# Side-chain swaps in a minibinder against a Vibrio Rrf2 family regulator

The site on this Rrf2 family transcriptional regulator from Vibrio parahaemolyticus is a mostly helical surface where leucine, isoleucine and methionine lie among charged and polar residues. A binder, here an 85-residue minibinder, must cover the nonpolar patches without stripping water from polar groups it cannot pair. All structures and binding outcomes below are computed predictions, and none is measured.

Target sequence: MNLSNKGTLLHGKLNLAIYTLGHLVGKIEPVSLRQLAVDSGCSVSYLEQTFCLLLKANIVTSTRGPGGGYMLSDITGTKTSVRSIVLAIDSETFSQCRNNKLYQHLEEAMGYITLAEATASNQD

Starting binder sequence: NKKKEKKKIKKLMKMMFNMMYYGYYTKRGKKFPPYPPPHHTTKEIIKAILADKSNPFRKKAKRLLKEVKKDPEALKEFKEILKEE

Each variant is built on the running best, initially the starting binder, and compared with it. Swaps always refer to binder residues.

## 1. M15I and D71Q

The binder with M15I and D71Q is predicted to be a hit comparable to the running best. In helix 1, the shorter, branched isoleucine keeps methionine's contacts with target L10 and H11 but loses L14 and V86. The loop glutamine preserves aspartate's hydrogen bond to target H105 and reaches K101. The binder settles slightly differently, and neither swap is kept.

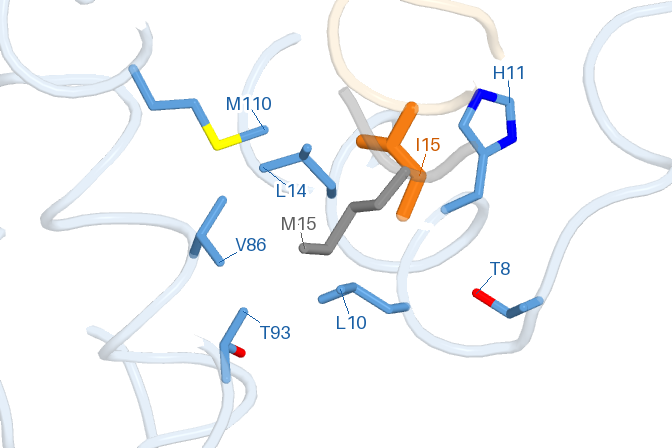
M15I near target L10, H11, L14 and V86, with the old side chain gray, the new one orange and target residues blue. Each close-up shows one of several predicted models, with close polar atoms joined by dashes; the discussion ignores those that don't recur across predictions.

## 2. P33W

On this prediction, P33W would make binding little different. The loop proline has no lasting contact with the target, and tryptophan only grazes target H11 as the binder shifts. A large ring probably offers little where it finds so little surface to cover. Proline stays.

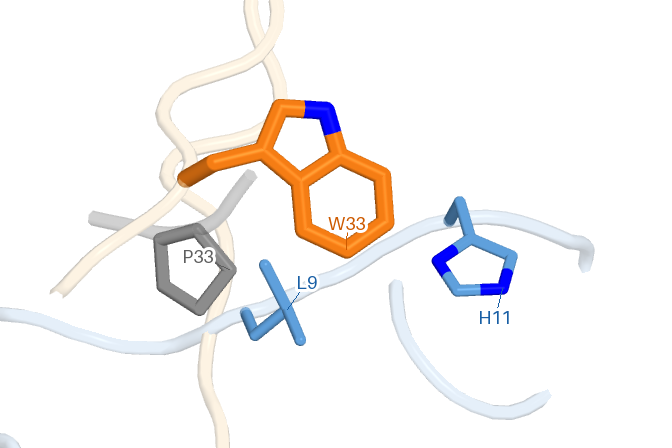
P33W near target L9 and H11, with the old binder overlaid on the new pose.

## 3. E5L and M16Q

If the binder undergoes E5L and M16Q, its complex is expected to form far less readily. In helix 1, binder E5 lies against target C97 and hydrogen-bonds to N100, while binder M16 covers target L106 and M110. Neither replacement holds a contact, and the binder adopts a different pose. Removing a polar partner and putting an amide against a nonpolar patch could each be costly, but their effects cannot be separated. Both are discarded.

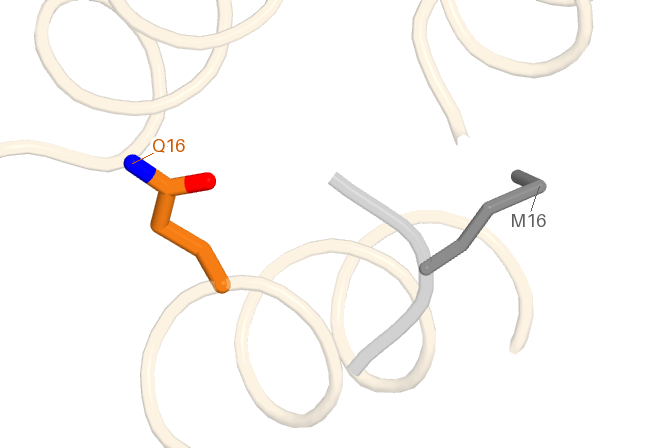
M16Q, with the old binder overlaid on the new pose and no target residue close enough to draw.

## 4. K27H and F32A

The expectation is that K27H with F32A leaves binding about unchanged. In helix 1, histidine replaces a loosely touching lysine, meets target I18, Y19 and T119, and hydrogen-bonds to the backbone of Y19 and A118. In the loop, alanine gives up phenylalanine's contacts with target L3, N15 and Y19. Gain and loss may cancel, or both may be minor. The pair is not carried forward.

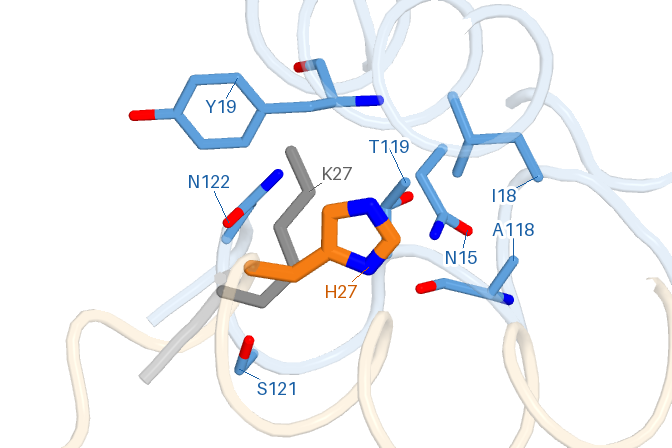
K27H among target I18, Y19, A118, T119 and S121.

## 5. M19P and G23A

The binder with M19P and G23A is a weaker predicted hit than the running best. Binder M19 spans target L14, I18 and V82, whereas proline reaches only L14. Alanine loses glycine's faint contact with target N15. Proline lacks a backbone amide hydrogen and may also distort helix 1, making it the likelier cause, though it is not tested alone. Both swaps are dropped.

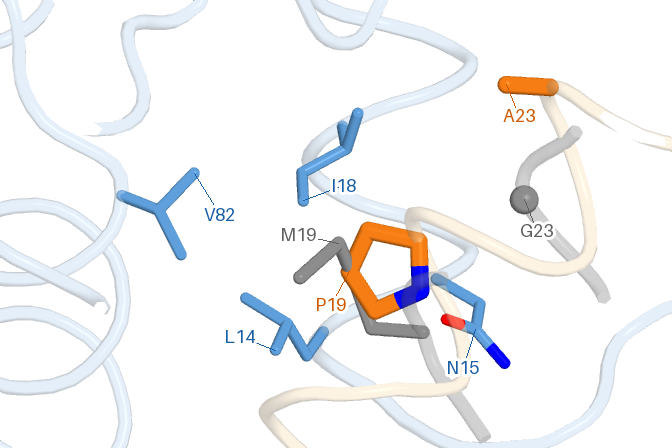
M19P and G23A beside target L14, N15, I18 and V82.

## 6. R63E and E67F

On this prediction, R63E with E67F would make little difference to binding. In helix 3, glutamate abandons arginine's contact with target Y112, and binder K60 and L64 also lose interactions with that tyrosine. Phenylalanine at 67 merely brushes target H105, as glutamate did. The lost Y112 contacts thus appear dispensable. The running best stands.

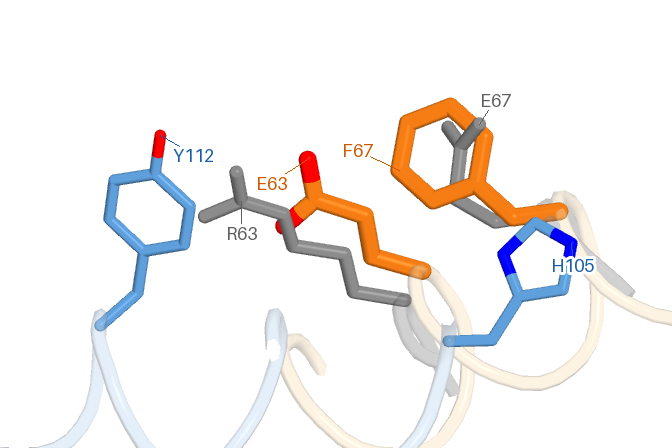
R63E and E67F near target H105 and Y112.

## 7. M16L and E67K

With M16L and E67K, the complex is expected to form more readily. Leucine keeps position 16 nonpolar and still meets target M110, although it loses L106 in a shifted pose. Lysine at 67 forms a salt bridge with target E108, which the original glutamate would tend to repel. Charge pairing is a plausible source of the gain, but neither swap is isolated. This variant becomes the running best.

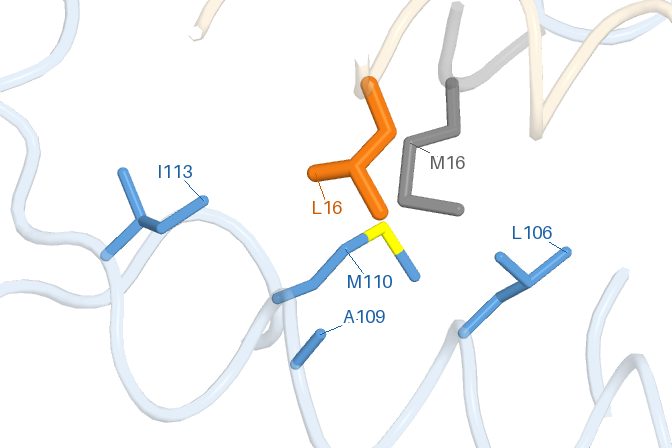
M16L beside target L106, A109, M110 and I113.

## 8. I9Q and F57L

The models suggest that I9Q with F57L leaves binding much as it is. In helix 1, glutamine loses isoleucine's contact with target L102, keeps Y103 and hydrogen-bonds to N100. Binder E5 loses its own bond to that asparagine as the pose adjusts, so one polar link replaces another. In helix 3, leucine meets target I113 and E117 as phenylalanine does, suggesting that a ring is optional. Neither swap is retained.

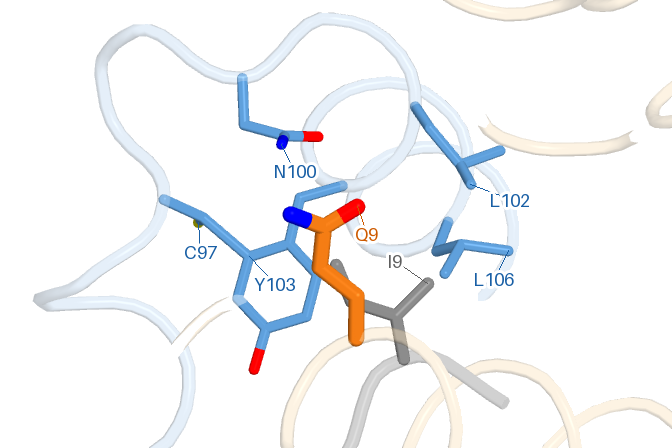
I9Q among target C97, N100, L102, Y103 and L106.

## 9. D71N and A74I

The binder with D71N and A74I is a computed hit on a par with the running best. Asparagine loses aspartate's hydrogen bond to target H105. In helix 4, isoleucine keeps alanine's contacts with target K101 and L102 and extends to H105. The binder moves a little, and the added nonpolar contact may offset the lost bond. The pair is set aside.

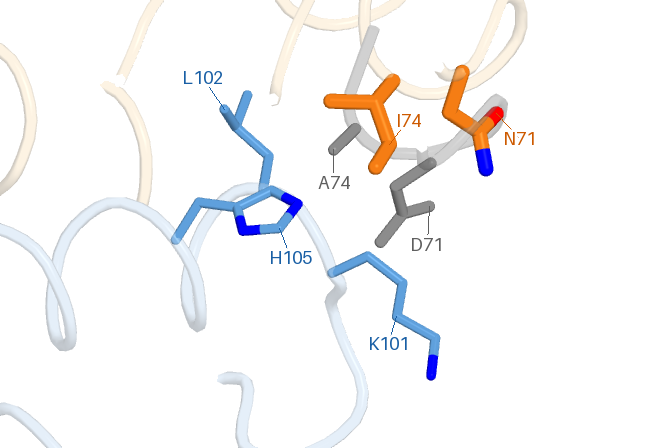
A74I and D71N near target K101, L102 and H105.

## 10. F57Y and L64V

On this prediction, F57Y with L64V would make binding weaker. Tyrosine hydrogen-bonds to the backbone of target E117 but loses I113. Valine, also in helix 3, keeps target H105 and A109 but falls short of L106. Both swaps surrender nonpolar contact, and valine favors helices less than leucine does, so either could be responsible. Both are rejected.

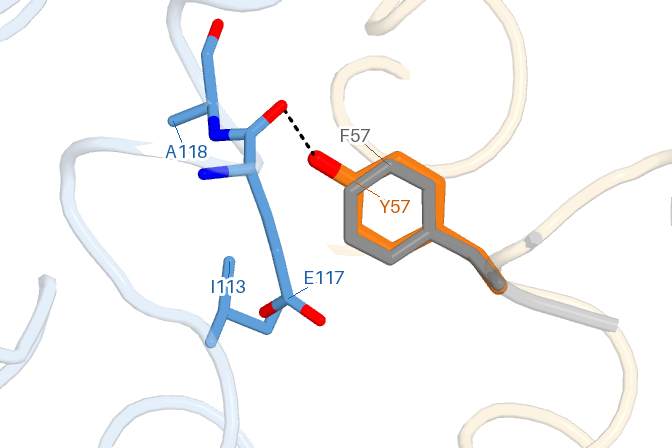
F57Y beside target I113, E117 and A118.

## 11. K60Q

If the binder undergoes K60Q, its complex is predicted to form about as readily. This helix 3 lysine makes a salt bridge with target E117 and a hydrogen bond to the Y112 backbone. Glutamine gives up both and rests against target I113 in a slightly altered pose. The lysine's polar links may be worth little because water competes for them. K60 remains.

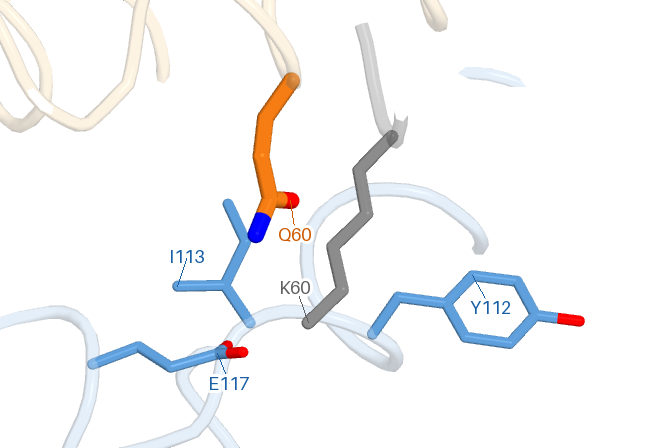
K60Q near target Y112, I113 and E117.

## 12. D71L and F78L

The expectation is that D71L with F78L leaves binding roughly unchanged. Leucine at 71 touches target H105 without a hydrogen bond, and leucine at 78, in helix 4, only skims target L102, which phenylalanine covers. With glutamine and asparagine also tolerated in earlier pairs, position 71 appears permissive. Neither swap is adopted.

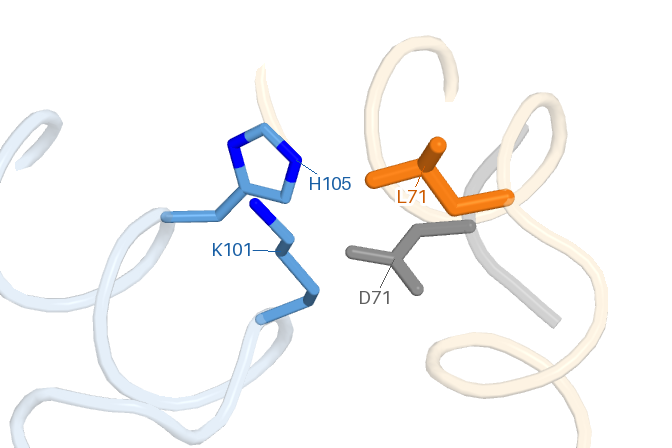
D71L near target K101 and H105.

## 13. V68G and E73T

The binder with V68G and E73T is predicted to be a far weaker hit than the running best. Binder V68, in helix 3, lies against target L102 and H105, and binder E73, in helix 4, against target K101. The replacements lose all of these contacts. Glycine probably leaves a gap and loosens its helix, although threonine may share the blame. Both are discarded.

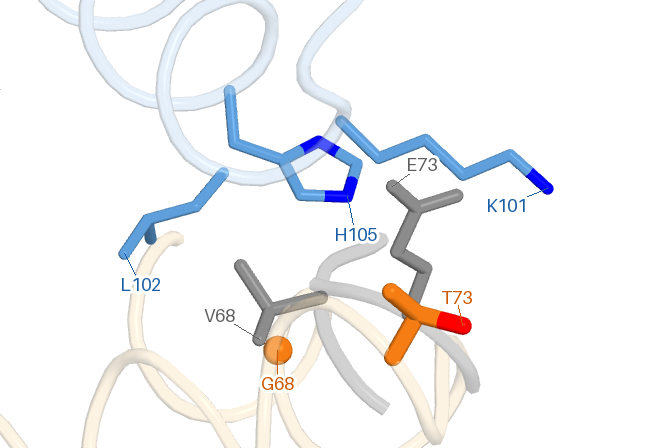
V68G and E73T near target K101, L102 and H105.

## 14. F57W

On this prediction, F57W would weaken binding. Tryptophan keeps phenylalanine's contacts with target I113 and E117 and adds A118, so the contacts do not explain the decline. Since leucine is tolerated in one pair and tyrosine fares worse in another, the site may prefer a wholly nonpolar side chain no larger than phenylalanine. F57 stays.

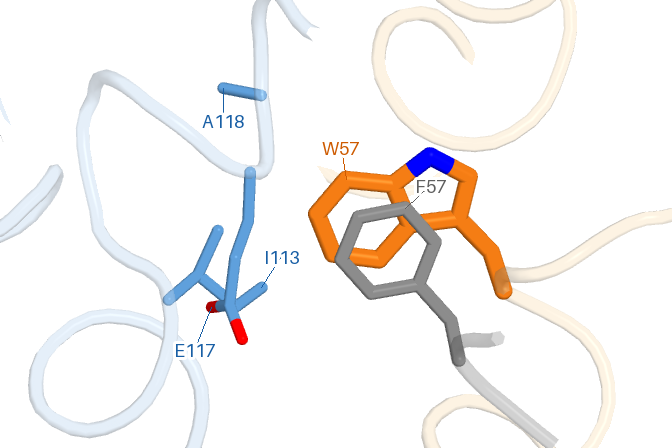
F57W beside target I113, E117 and A118.

## 15. T26L

If the binder undergoes T26L, its complex is expected to form more readily. In the running best, this helix 1 threonine has no persistent contact, whereas leucine reaches the ring of target Y19. Farther along the helix, binder K8 gains a salt bridge with target E92, and binder E5 regains target C97. Leucine's nonpolar reach and stronger helix preference may both help. This single swap gives the new running best.

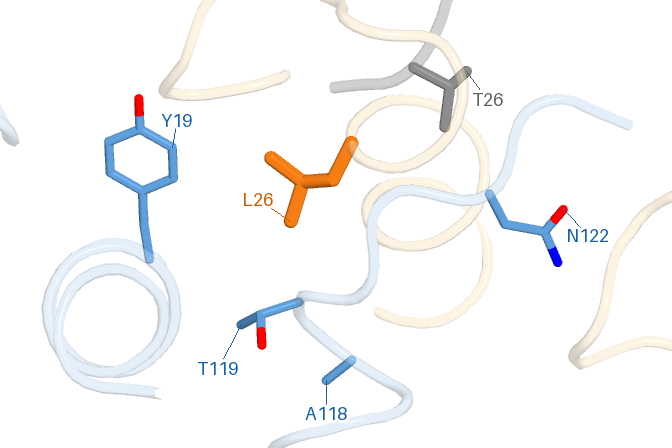
T26L near target Y19, A118, T119 and N122.

## 16. P33A and K60Y

The models suggest that P33A with K60Y leaves binding about the same. Alanine loses proline's slight contact with target L3. Tyrosine lies along target Y112, I113 and E117, exchanging lysine's salt bridge and backbone bond for a hydrogen bond to E117. As with glutamine, position 60 seems not to need a charge. The pair is not kept.

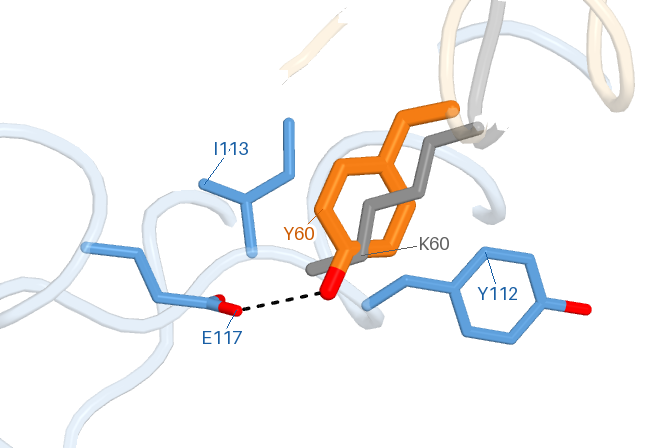
K60Y against target Y112, I113 and E117.

## 17. E73V

The binder with E73V is predicted to be a hit comparable to the running best. Valine touches target K101 just as glutamate does, so the negative charge appears unnecessary. Because valine resembles threonine in shape, this points toward V68G as the main cause of the loss in variant 13, without proving it. E73 is retained.

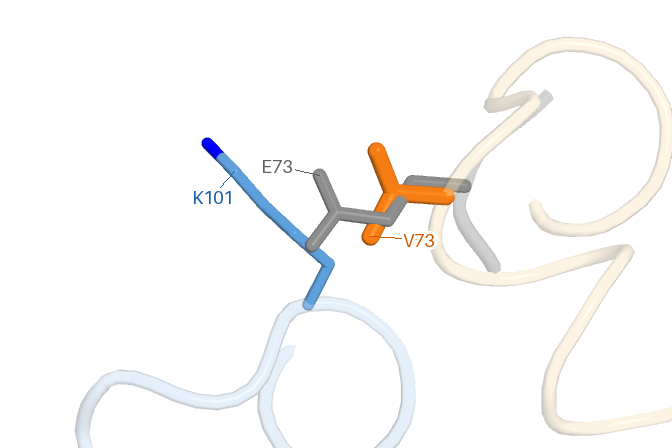
E73V beside target K101.

## 18. M15F and V68I

On this prediction, M15F with V68I would make binding stronger. Methionine at 15 touches target H11 and L14, while phenylalanine leaves H11 and spreads across L14, N15, I18, V82 and V86. Isoleucine at 68 keeps target H105 and reaches L102, which valine is not contacting in the running best. Both plausibly bury more nonpolar surface, and neither can be credited alone. Both are carried forward.

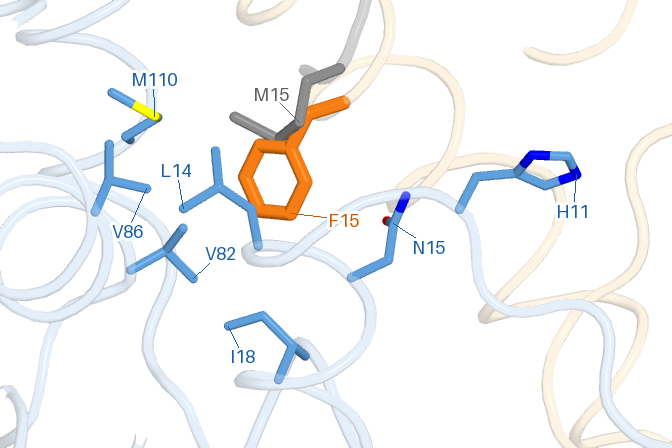
M15F among target H11, L14, N15, I18, V82 and V86.

## The resulting design and what the target wants

Variant 18 is the best overall, carrying M15F, M16L, T26L, E67K and V68I. It is predicted to bind far better than the starting binder, and its interface is modelled with confidence.

Final binder sequence: NKKKEKKKIKKLMKFLFNMMYYGYYLKRGKKFPPYPPPHHTTKEIIKAILADKSNPFRKKAKRLLKKIKKDPEALKEFKEILKEE

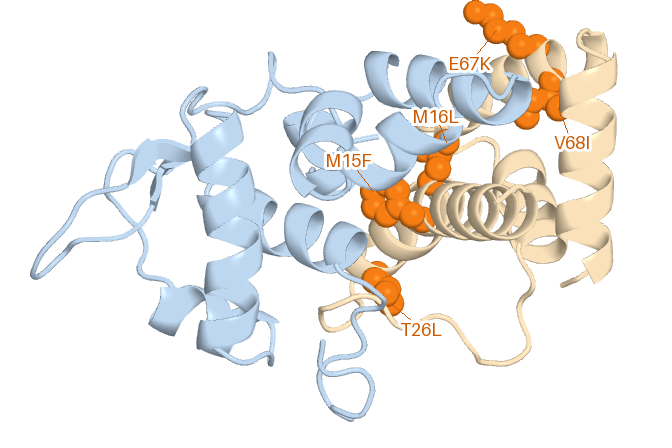
The final complex, with the target pale blue, the binder pale orange and side chains that differ from the start as orange spheres.

The predictions favor a nonpolar face on binder helix 1. It places phenylalanine at 15 against target L14, I18, V82 and V86, leucine at 16 against target M110, and methionine at 19 against target V82 and I113. Binder I9, L12 and M13 extend this face across target L102, Y103 and L106. Leucine is also favored at 26, although its contact with target Y19 does not persist in the final model.

On helix 3, they favor phenylalanine or leucine at 57 beside target I113, leucine at 64 over target L106 and A109, and isoleucine at 68 over target L102 and H105. The favored design also pairs binder K67 with target E108, binder K8 with target E92, and binder E5 with target N100. Binder positions 33, 60, 71 and 73 appear more forgiving.

The predictions argue against tryptophan at 57. With less certainty, because each arrives with a second swap, they also disfavor proline at 19, glycine at 68, and the pairs E5L with M16Q and F57Y with L64V.